The target is a protein from Sphingomonadales bacteria that contains a SecDF P1 head subdomain. Its binding site combines exposed β-strands, neighbouring helices and an acidic C-terminal loop.

Target sequence: MMIRRALPFLLLLVSTPAHAGASHLLVAGENFVQADILDARAQPELDGTSSIRITFNEAAAKRIAIVTEGLVGKPAHVALDEQPVADPIVREPIRDGVLQLSGAWLLPDAEALAKKISGKDPLPDSLEE

Starting design, a helical minibinder of 85 residues: SEEEELRKVRRKLIVEKLQKLGEPAVLALKEKGDKELRDELIKAMADIVKAIDDKEKFKEAKKNFKKIMKEVKEKYGDEVEKYMQ

In silico complex, binder last:
């Protein structure tokens, strides 16, 4: 008696994993998709850790400014695909569209995370030959 | 447009990196009173920024900047190090 298959539903299950390459960033409950983000990069710091610099587009910069204005003195919870990333204390509102996250990342891990955040490689800024 | 926004972000990133690399040398040249080499360095930095959208001019401007930075470090390396802190 087996049948049913209904089995075409297996096709539906296959299409679910297609989201594995599209990430979203929550900043204090506000959702940012990869299209909101112009650039994300890891930056090595003097203390041997790495930070991540995220540059939002103009429309998303307005949204991050509004969200951070209400949080001065409080943590902004940052998560990528529901995995906690950082809880920076908002010292002042973000009005230039640049969010910088500090963490205990090794540089390759920060680079991988930044690429997942924006969905692309960082913009070229090398001054080396 | 998104292209214009990306271009502005790239320009900002290049300007920031250039300031970080060049500022200690500019300050050292000012402290040592080497006005002509200071003016050459400042012009070399400005030439990189002007050439951002021209691949060949950008490559040439970077080479010139590196050449001038090497000259500054050869003449005043100890003073440059003083301002890198």
């Amino acid at each position: 008696m087996m049948i049913r298959r209904a089995l075409p539903f297996l096709l539906l299950l296959v299409s679910t994993p297609a989201h594995a390459g599209a990430s979203h960033l929550l900043v204090a409950g506000e959702n940012f998709v990869q299209a909101d983000i112009l650039d994300a990069r890891a930056q090595p710091e003097l203390d041997g850790t790495s930070s991540i610099r995220i540059t939002f587009n103009e429309a998303a910069a307005k949204r991050i400014a509004i969200v951070t204005e209400g949080l001065v003195g409080k943590p902004a919870h940052v998560a990528l695909d529901e995995q906690p990333v950082a809880d920076p204390i908002v010292r002042e509102p973000i009005r230039d569209g640049v969010l910088q996250l500090s963490g205990a990342w090794l540089l390759p891990d920060a680079e991988a995370l930044a690429k997942k955040i924006s969905g692309k490689d960082p913009l070229p800024d090398s001054l080396e030959e | 447009s998104e292209e214009e926004e990306l271009r502005k972000v790239r320009r900002k990133l290049i300007v920031e990196k250039l300031q970080k690399l060049g500022e200690p040398a500019v300050l050292a040249l000012k402290e040592k009173g080497d006005k002509e080499l200071r003016d050459e360095l400042i012009k070399a930095m400005a030439d990189i920024v002007k050439a951002i959208d021209d691949k060949e001019k950008f490559k040439e401007a970077k080479k010139n900047f590196k050449k001038i930075m090497k000259e500054v470090k050869e003449k005043y390396g100890d003073e440059v190090e003083k301002y890198m802190q």

All structures and outcomes described here are computed predictions, untested by experiment.

The binder lays its first helix across the site. Its Glu5, Leu6 and Val9 gather around target Leu38, with the latter two also reaching Leu123. Farther along, binder Leu13 rests against target Arg41 and Arg53, and binder Glu16 pairs with that same Arg53. The target's loop from Pro124 to Leu127 meets binder Arg10, Ile14, Lys17, Leu18 and Leu21, joined by Lys62 from the third helix. Each mutant is made from, and compared with, the best design so far, called the reference. Initially this is the starting design, and all edits are to the binder.

In the p.Glu5Asn mutant, the predicted interaction with the target is greatly weakened. Binder Glu5 lies against target Leu38 and Asn57 and hydrogen-bonds to the backbone of Glu58. Asparagine is one methylene shorter and may fall short of these partners, although the mutant has no reliable bound structure in which to check this.

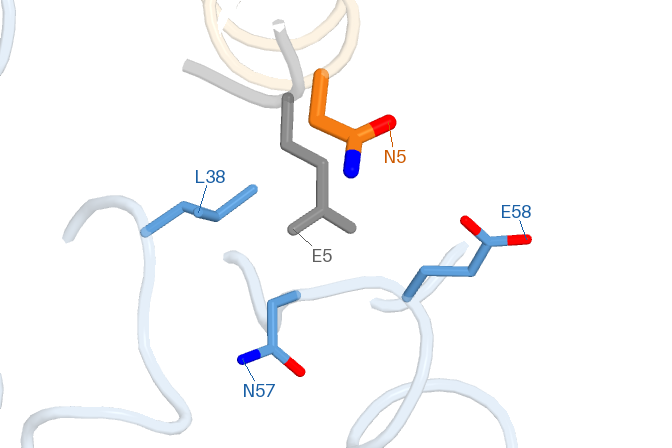
The p.Glu5Asn edit, with the old side chain in gray, the new one in orange, and target Leu38, Asn57 and Glu58 in blue. Here and below, any dashes link polar atoms that lie close in one sampled model; some don't hold up in repeat predictions, and the text doesn't count them.

For the mutant combining p.Leu6Tyr and p.Lys12Ala, computed affinity is far lower than for the reference. Binder Leu6 fits against target Leu38 and Leu123, while binder Lys12 sits near the like charge of target Arg53. A bulky phenol might crowd the leucine patch and outweigh any relief from repulsion, but the mutant's placement is uncertain and the two edits cannot be separated.

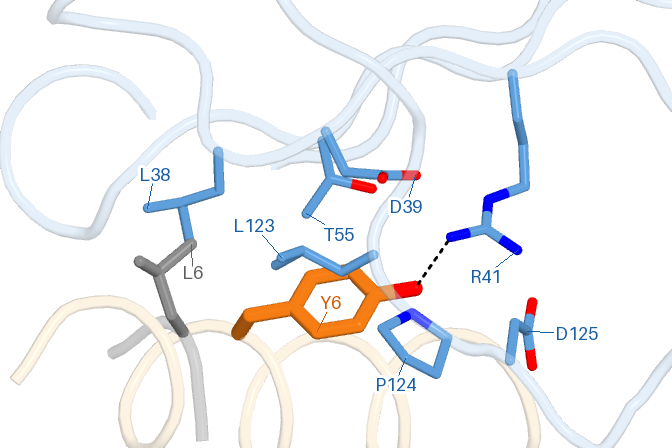
The p.Leu6Tyr edit among target residues including Leu38, Thr55 and Leu123.

According to the prediction, the p.Arg10Glu mutant binds worse than the reference. Binder Arg10 hydrogen-bonds to the backbone of target Pro124. A carboxylate cannot donate a hydrogen bond to a carbonyl, so this link to the loop is probably lost; where the glutamate settles is unresolved.

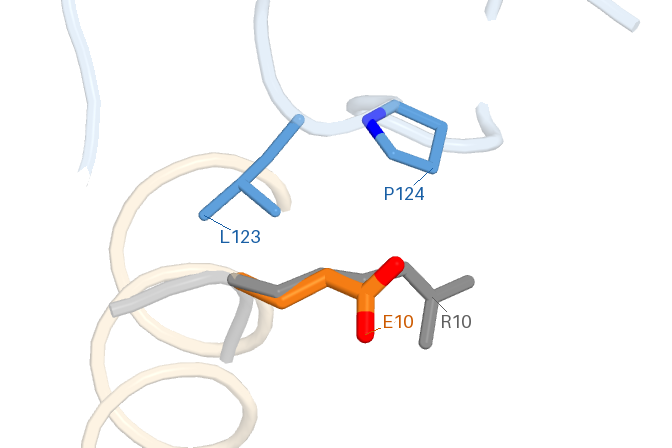
The p.Arg10Glu edit beside target Leu123 and Pro124.

With p.Val9Thr in place, the binder is expected to hold the target far less well. Binder Val9 nestles among target Leu38, Thr55 and Leu123. Threonine has nearly the same shape but trades a methyl for a hydroxyl. No dependable complex emerges, and the cost of burying a polar group in this largely nonpolar patch is a likely reason.

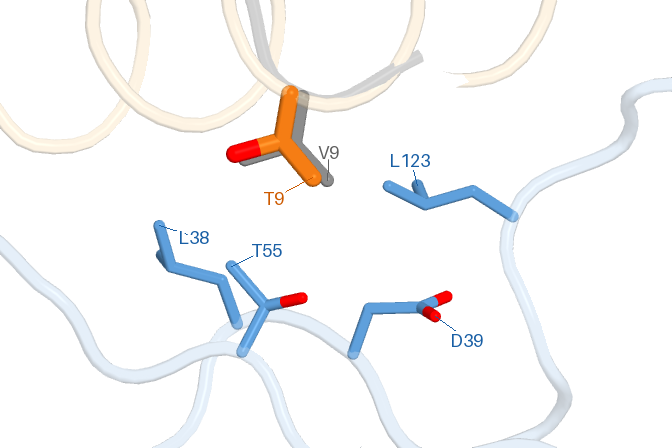
The p.Val9Thr mutant laid onto the reference pose, with target Leu38, Asp39, Thr55 and Leu123.

With p.Glu5Phe, modelled binding is much weaker than for the reference. Phenylalanine could in principle pack against target Leu38, but its rigid ring offers no hydrogen bond to the backbone of Glu58. The mutant cannot be placed with confidence, which suggests that nonpolar bulk is a poor substitute for a flexible polar side chain here.

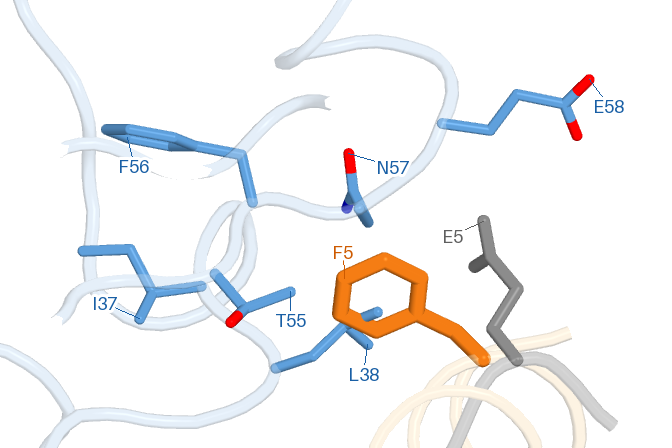
The p.Glu5Phe mutant superimposed on the reference pose, near target Leu38, Asn57 and Glu58.

In the p.Arg10Ala mutant, the computed interaction is severely weakened. Alanine removes both the guanidinium group and the long stalk that carries it toward target Pro124, and the bound arrangement becomes uncertain. Since glutamate costs less despite reversing the charge, side-chain length may matter at this position alongside hydrogen bonding.

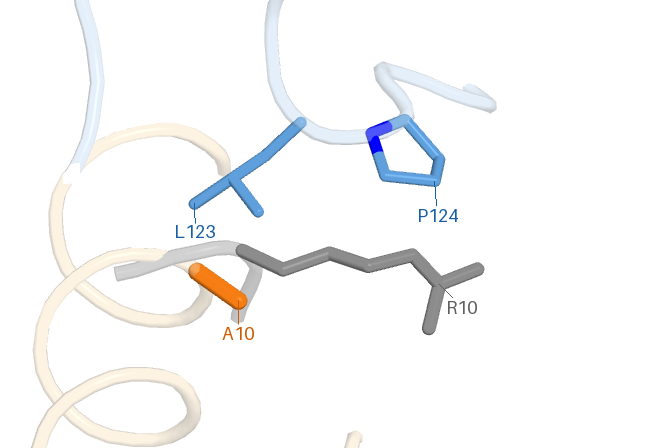
The p.Arg10Ala edit beside target Leu123 and Pro124.

For p.Glu5Gln together with p.Leu13Phe, predicted affinity is far below that of the reference. Glutamine keeps the length with which binder Glu5 reaches target Leu38 and Glu58, whereas phenylalanine enlarges the side chain lying against target Arg41 and Arg53. Aromatic rings can stack on arginine if the geometry allows, but there is no trustworthy structure to inspect, and this pair alone cannot show which edit is responsible.

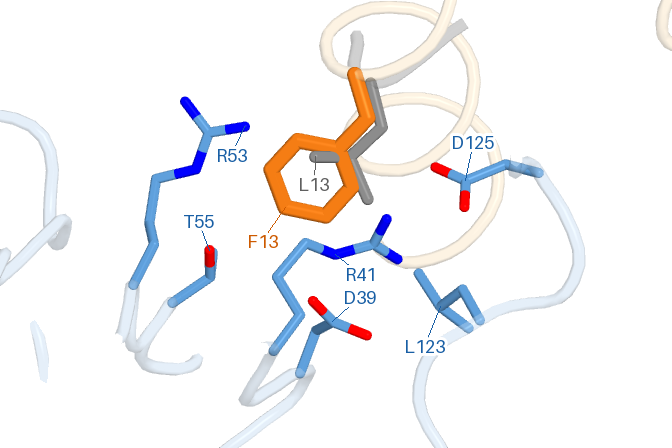
The p.Leu13Phe edit among target residues including Arg41, Arg53 and Thr55.

The prediction has the p.Lys17Tyr mutant binding far worse than the reference. Binder Lys17 forms a salt bridge with target Asp125, hydrogen-bonds to its backbone and leans on Leu127. Tyrosine has neither the charge nor the flexibility of lysine, so it probably cannot do all these jobs, though its own contacts remain undetermined.

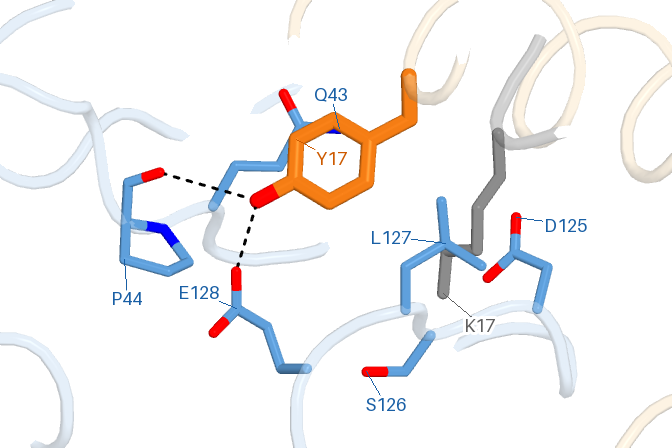
The p.Lys17Tyr edit with target Gln43, Pro44 and the loop from Asp125 to Glu128.

With p.Lys12His and p.Lys17Tyr in place, the binder is expected to bind far more poorly. A mostly neutral histidine should ease repulsion from target Arg53, yet any such benefit fails to rescue a design lacking the lysine that pairs with target Asp125. The complex is again ill defined, and the tyrosine edit alone could account for that.

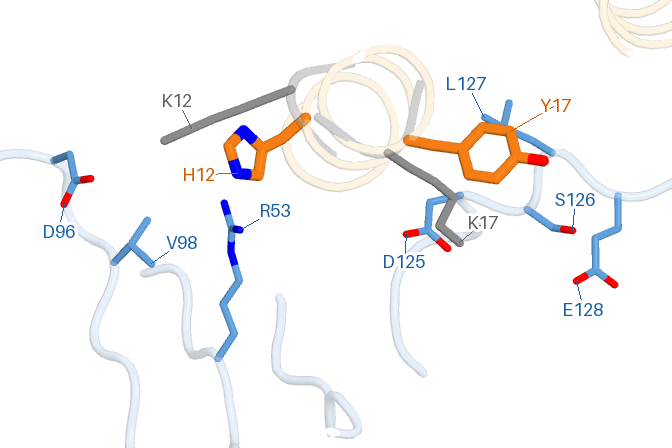
The p.Lys12His and p.Lys17Tyr edits laid onto the reference pose, near target Arg53, Asp125 and Leu127.

With p.Glu5Asp and p.Leu18Val, modelled binding is weaker than for the reference. Both edits shorten a side chain while keeping its character. Aspartate may withdraw from the backbone of target Glu58, and valine from target Leu127, but without a reliable pose neither loss is established.

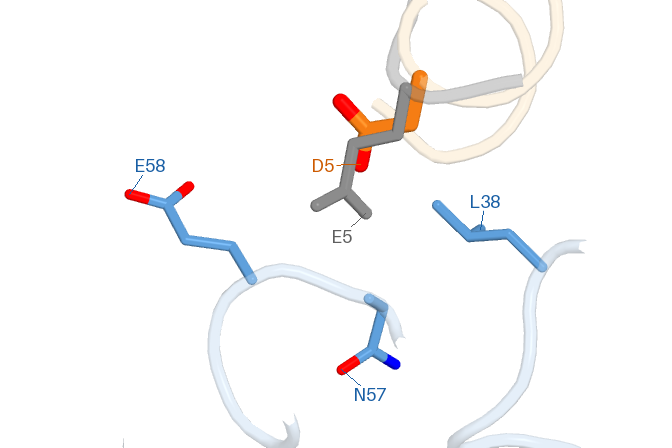
The p.Glu5Asp edit beside target Leu38, Asn57 and Glu58.

In the mutant carrying p.Glu2Leu and p.Phe58Gln, the predicted interaction is greatly weakened. Binder Glu2 only grazes target Leu38, and binder Phe58, on the third helix, only brushes target Ser126 and Leu127. These marginal contacts do not explain why a well-defined complex is lost. Replacing the phenylalanine might disturb the binder's own packing.

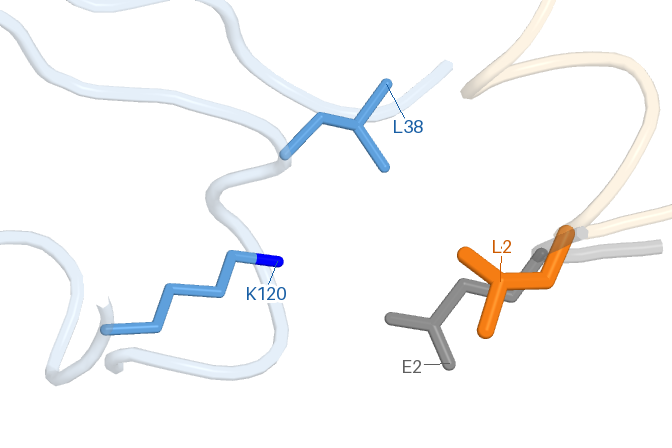
The p.Glu2Leu edit near target Leu38 and Lys120.

For p.Glu2Lys combined with p.Glu5Asp, computed affinity is much lower than for the reference. The first edit reverses a charge at the rim near target Leu38, and the second shortens the reach toward target Glu58. The pose is unresolved and either edit could contribute, although every mutant with a shorter residue at binder position 5 has lost ground. The starting design is still the reference.

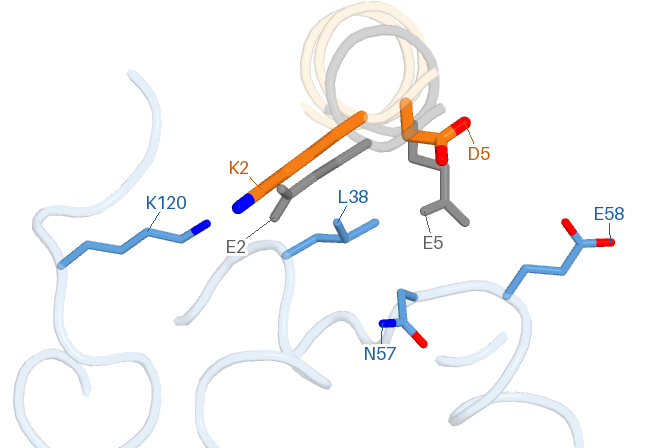
The p.Glu2Lys and p.Glu5Asp edits with target Leu38, Asn57, Glu58 and Lys120.

According to the prediction, p.Glu5Gln on its own binds better than the reference. Binder Gln5 keeps the packing on target Leu38 and the hydrogen bond to the backbone of Glu58, and now rests against Glu58 instead of Asn57. Elsewhere, binder Lys62 gains a hydrogen bond to the backbone of target Glu128. The amide plausibly succeeds by removing repulsion between two glutamates while preserving reach, whereas asparagine gives up charge and length together. The result also implicates p.Leu13Phe in the earlier paired loss. This mutant becomes the reference.

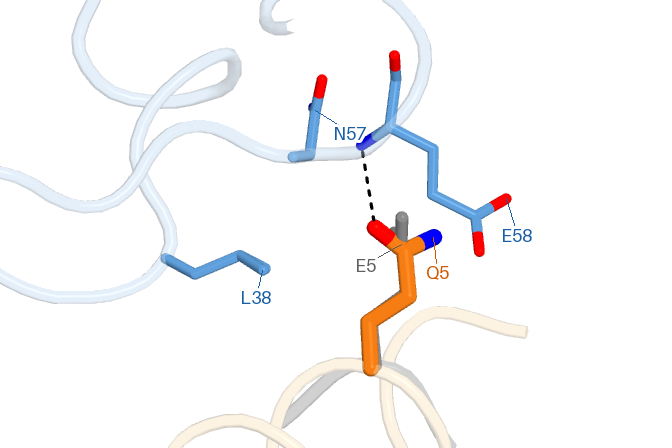
The p.Glu5Gln edit beside target Leu38, Asn57 and Glu58.

With p.Leu21Arg added, the binder is expected to bind the target better. In the current reference, binder Leu21 makes only glancing contact with target Leu127, whereas arginine extends to a salt bridge with Glu128. A long cationic side chain appears to suit this acidic tail, and little packing is surrendered to obtain it. The edit is carried forward alongside p.Glu5Gln.

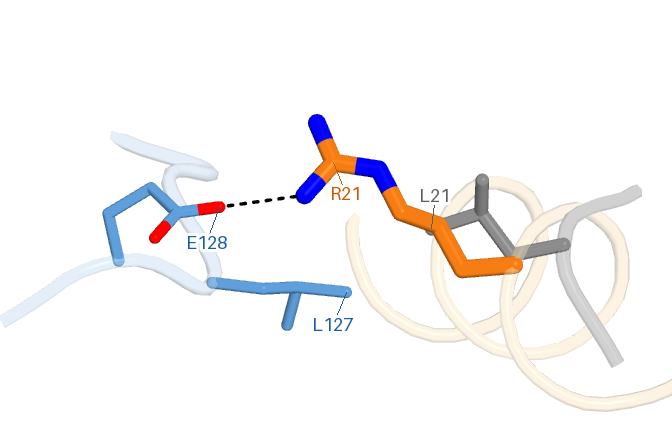
The p.Leu21Arg edit beside target Leu127 and Glu128.

With p.Glu2Arg and p.Leu29Ala, modelled binding is stronger than for the reference. Where binder Glu2 scarcely meets target Ala35 and Leu38, arginine hydrogen-bonds to the backbones of Ala35 and Ile37 and lies along Leu38. Its branched guanidinium group is well suited to spanning neighbouring carbonyls. Binder position 29 has no persistent target contact before or after, so Arg2 is the likelier contributor, though no mutant isolates it. Both edits enter the reference.

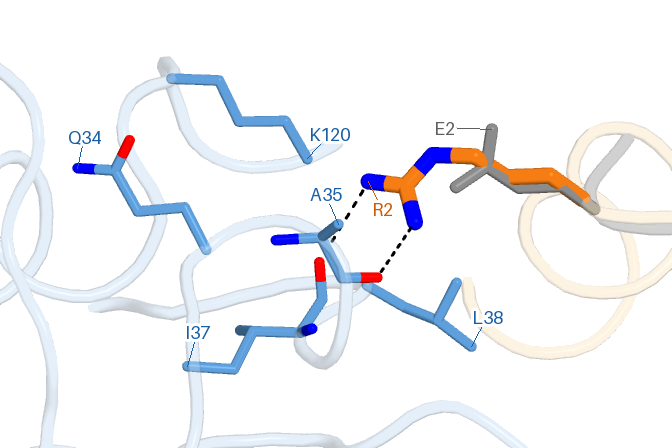
The p.Glu2Arg edit with target Gln34, Ala35, Ile37, Leu38 and Lys120.

In the p.Glu56Lys mutant, the predicted interaction is essentially preserved. Neither glutamate nor lysine at this third-helix position keeps any contact with the target. Added positive charge seems to offer little without a partner in reach, and the edit is not retained.

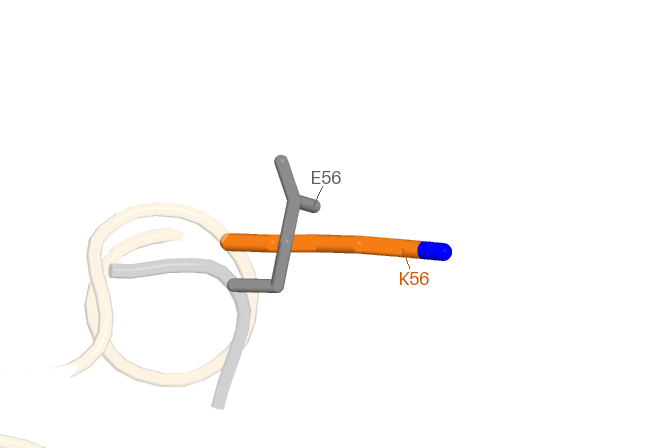
The p.Glu56Lys edit, with no target residue close enough to be drawn.

For p.Ile48Val, computed affinity is similar to that of the reference. This second-helix residue only skims target Leu127, with or without the extra carbon of isoleucine. Binder Lys17 loses its hydrogen bond to the backbone of target Asp125 at no evident cost, hinting that its salt bridge and packing matter more. The reference is unchanged.

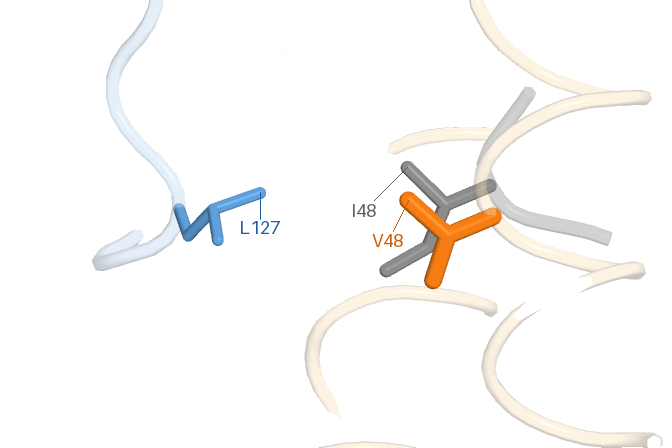
The p.Ile48Val edit near target Leu127.

The mutant with p.Leu6Glu and p.Val15Ile is predicted to bind about as well as the reference. Binder Glu6 packs against target Leu38 and Leu123 as leucine does, presumably through its methylenes, while binder position 15 stays out of steady contact. Position 6 thus seems to tolerate a charged tip on a flexible stalk, consistent with bulk being a possible difficulty for tyrosine. Neither edit is kept.

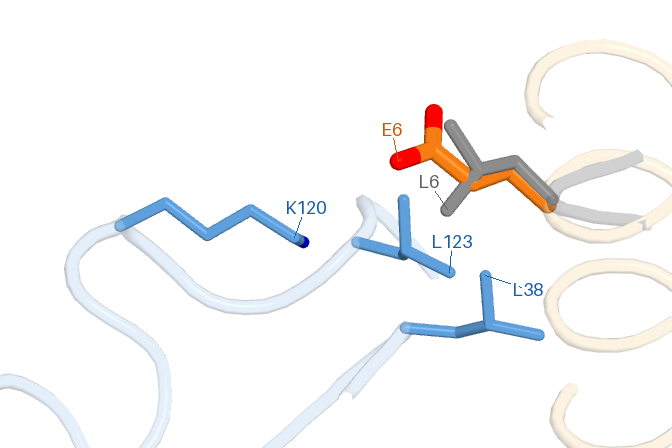
The p.Leu6Glu edit with target Leu38, Lys120 and Leu123.

The best design overall carries p.Glu2Arg, p.Glu5Gln, p.Leu21Arg and p.Leu29Ala. It is predicted to bind far better than the starting design, and its interface is modelled with confidence.

Final sequence: SREEQLRKVRRKLIVEKLQKRGEPAVLAAKEKGDKELRDELIKAMADIVKAIDDKEKFKEAKKNFKKIMKEVKEKYGDEVEKYMQ

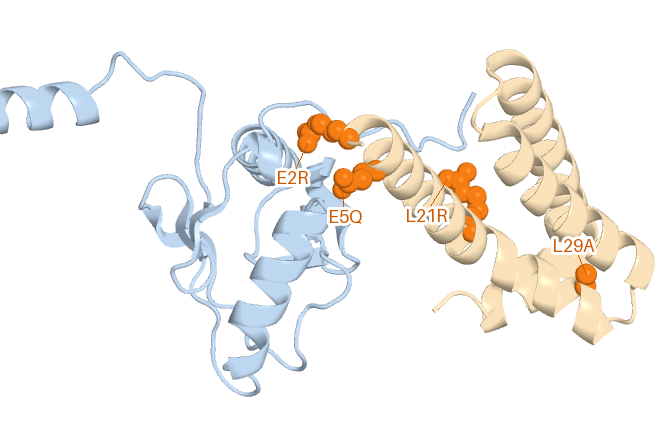
The whole final complex, with the target in pale blue, the binder in pale orange and the side chains that differ from the start as orange spheres.

The predictions favor a binder helix with a compact nonpolar centre and long polar side chains around it. Binder Val9 and a leucine-sized residue at position 6 cover target Leu38 and Leu123, while binder Leu13 lies on target Arg41 and Arg53, supported by a salt bridge from binder Glu16. Near the start of the helix, the preferred residues address the target's backbone: neutral glutamine at position 5, arginine at 10 and, less certainly, arginine at 2. The acidic tail calls for cations, with binder Lys17 paired to target Asp125 and binder Arg21 and Lys66 to target Glu128. Binder Ile14 and Leu18 pack along that tail, and binder Lys62 hydrogen-bonds to its backbone.

The same predictions argue against a hydroxyl at binder position 9, shorter side chains at 5 or 10, and aromatic replacements at 5, 17 and probably 13. Changes that introduce bulk at 6 or remove Phe58 deserve caution, although each is seen only in a pair. Changes of charge appear most useful where they relieve a local repulsion or reach a specific partner.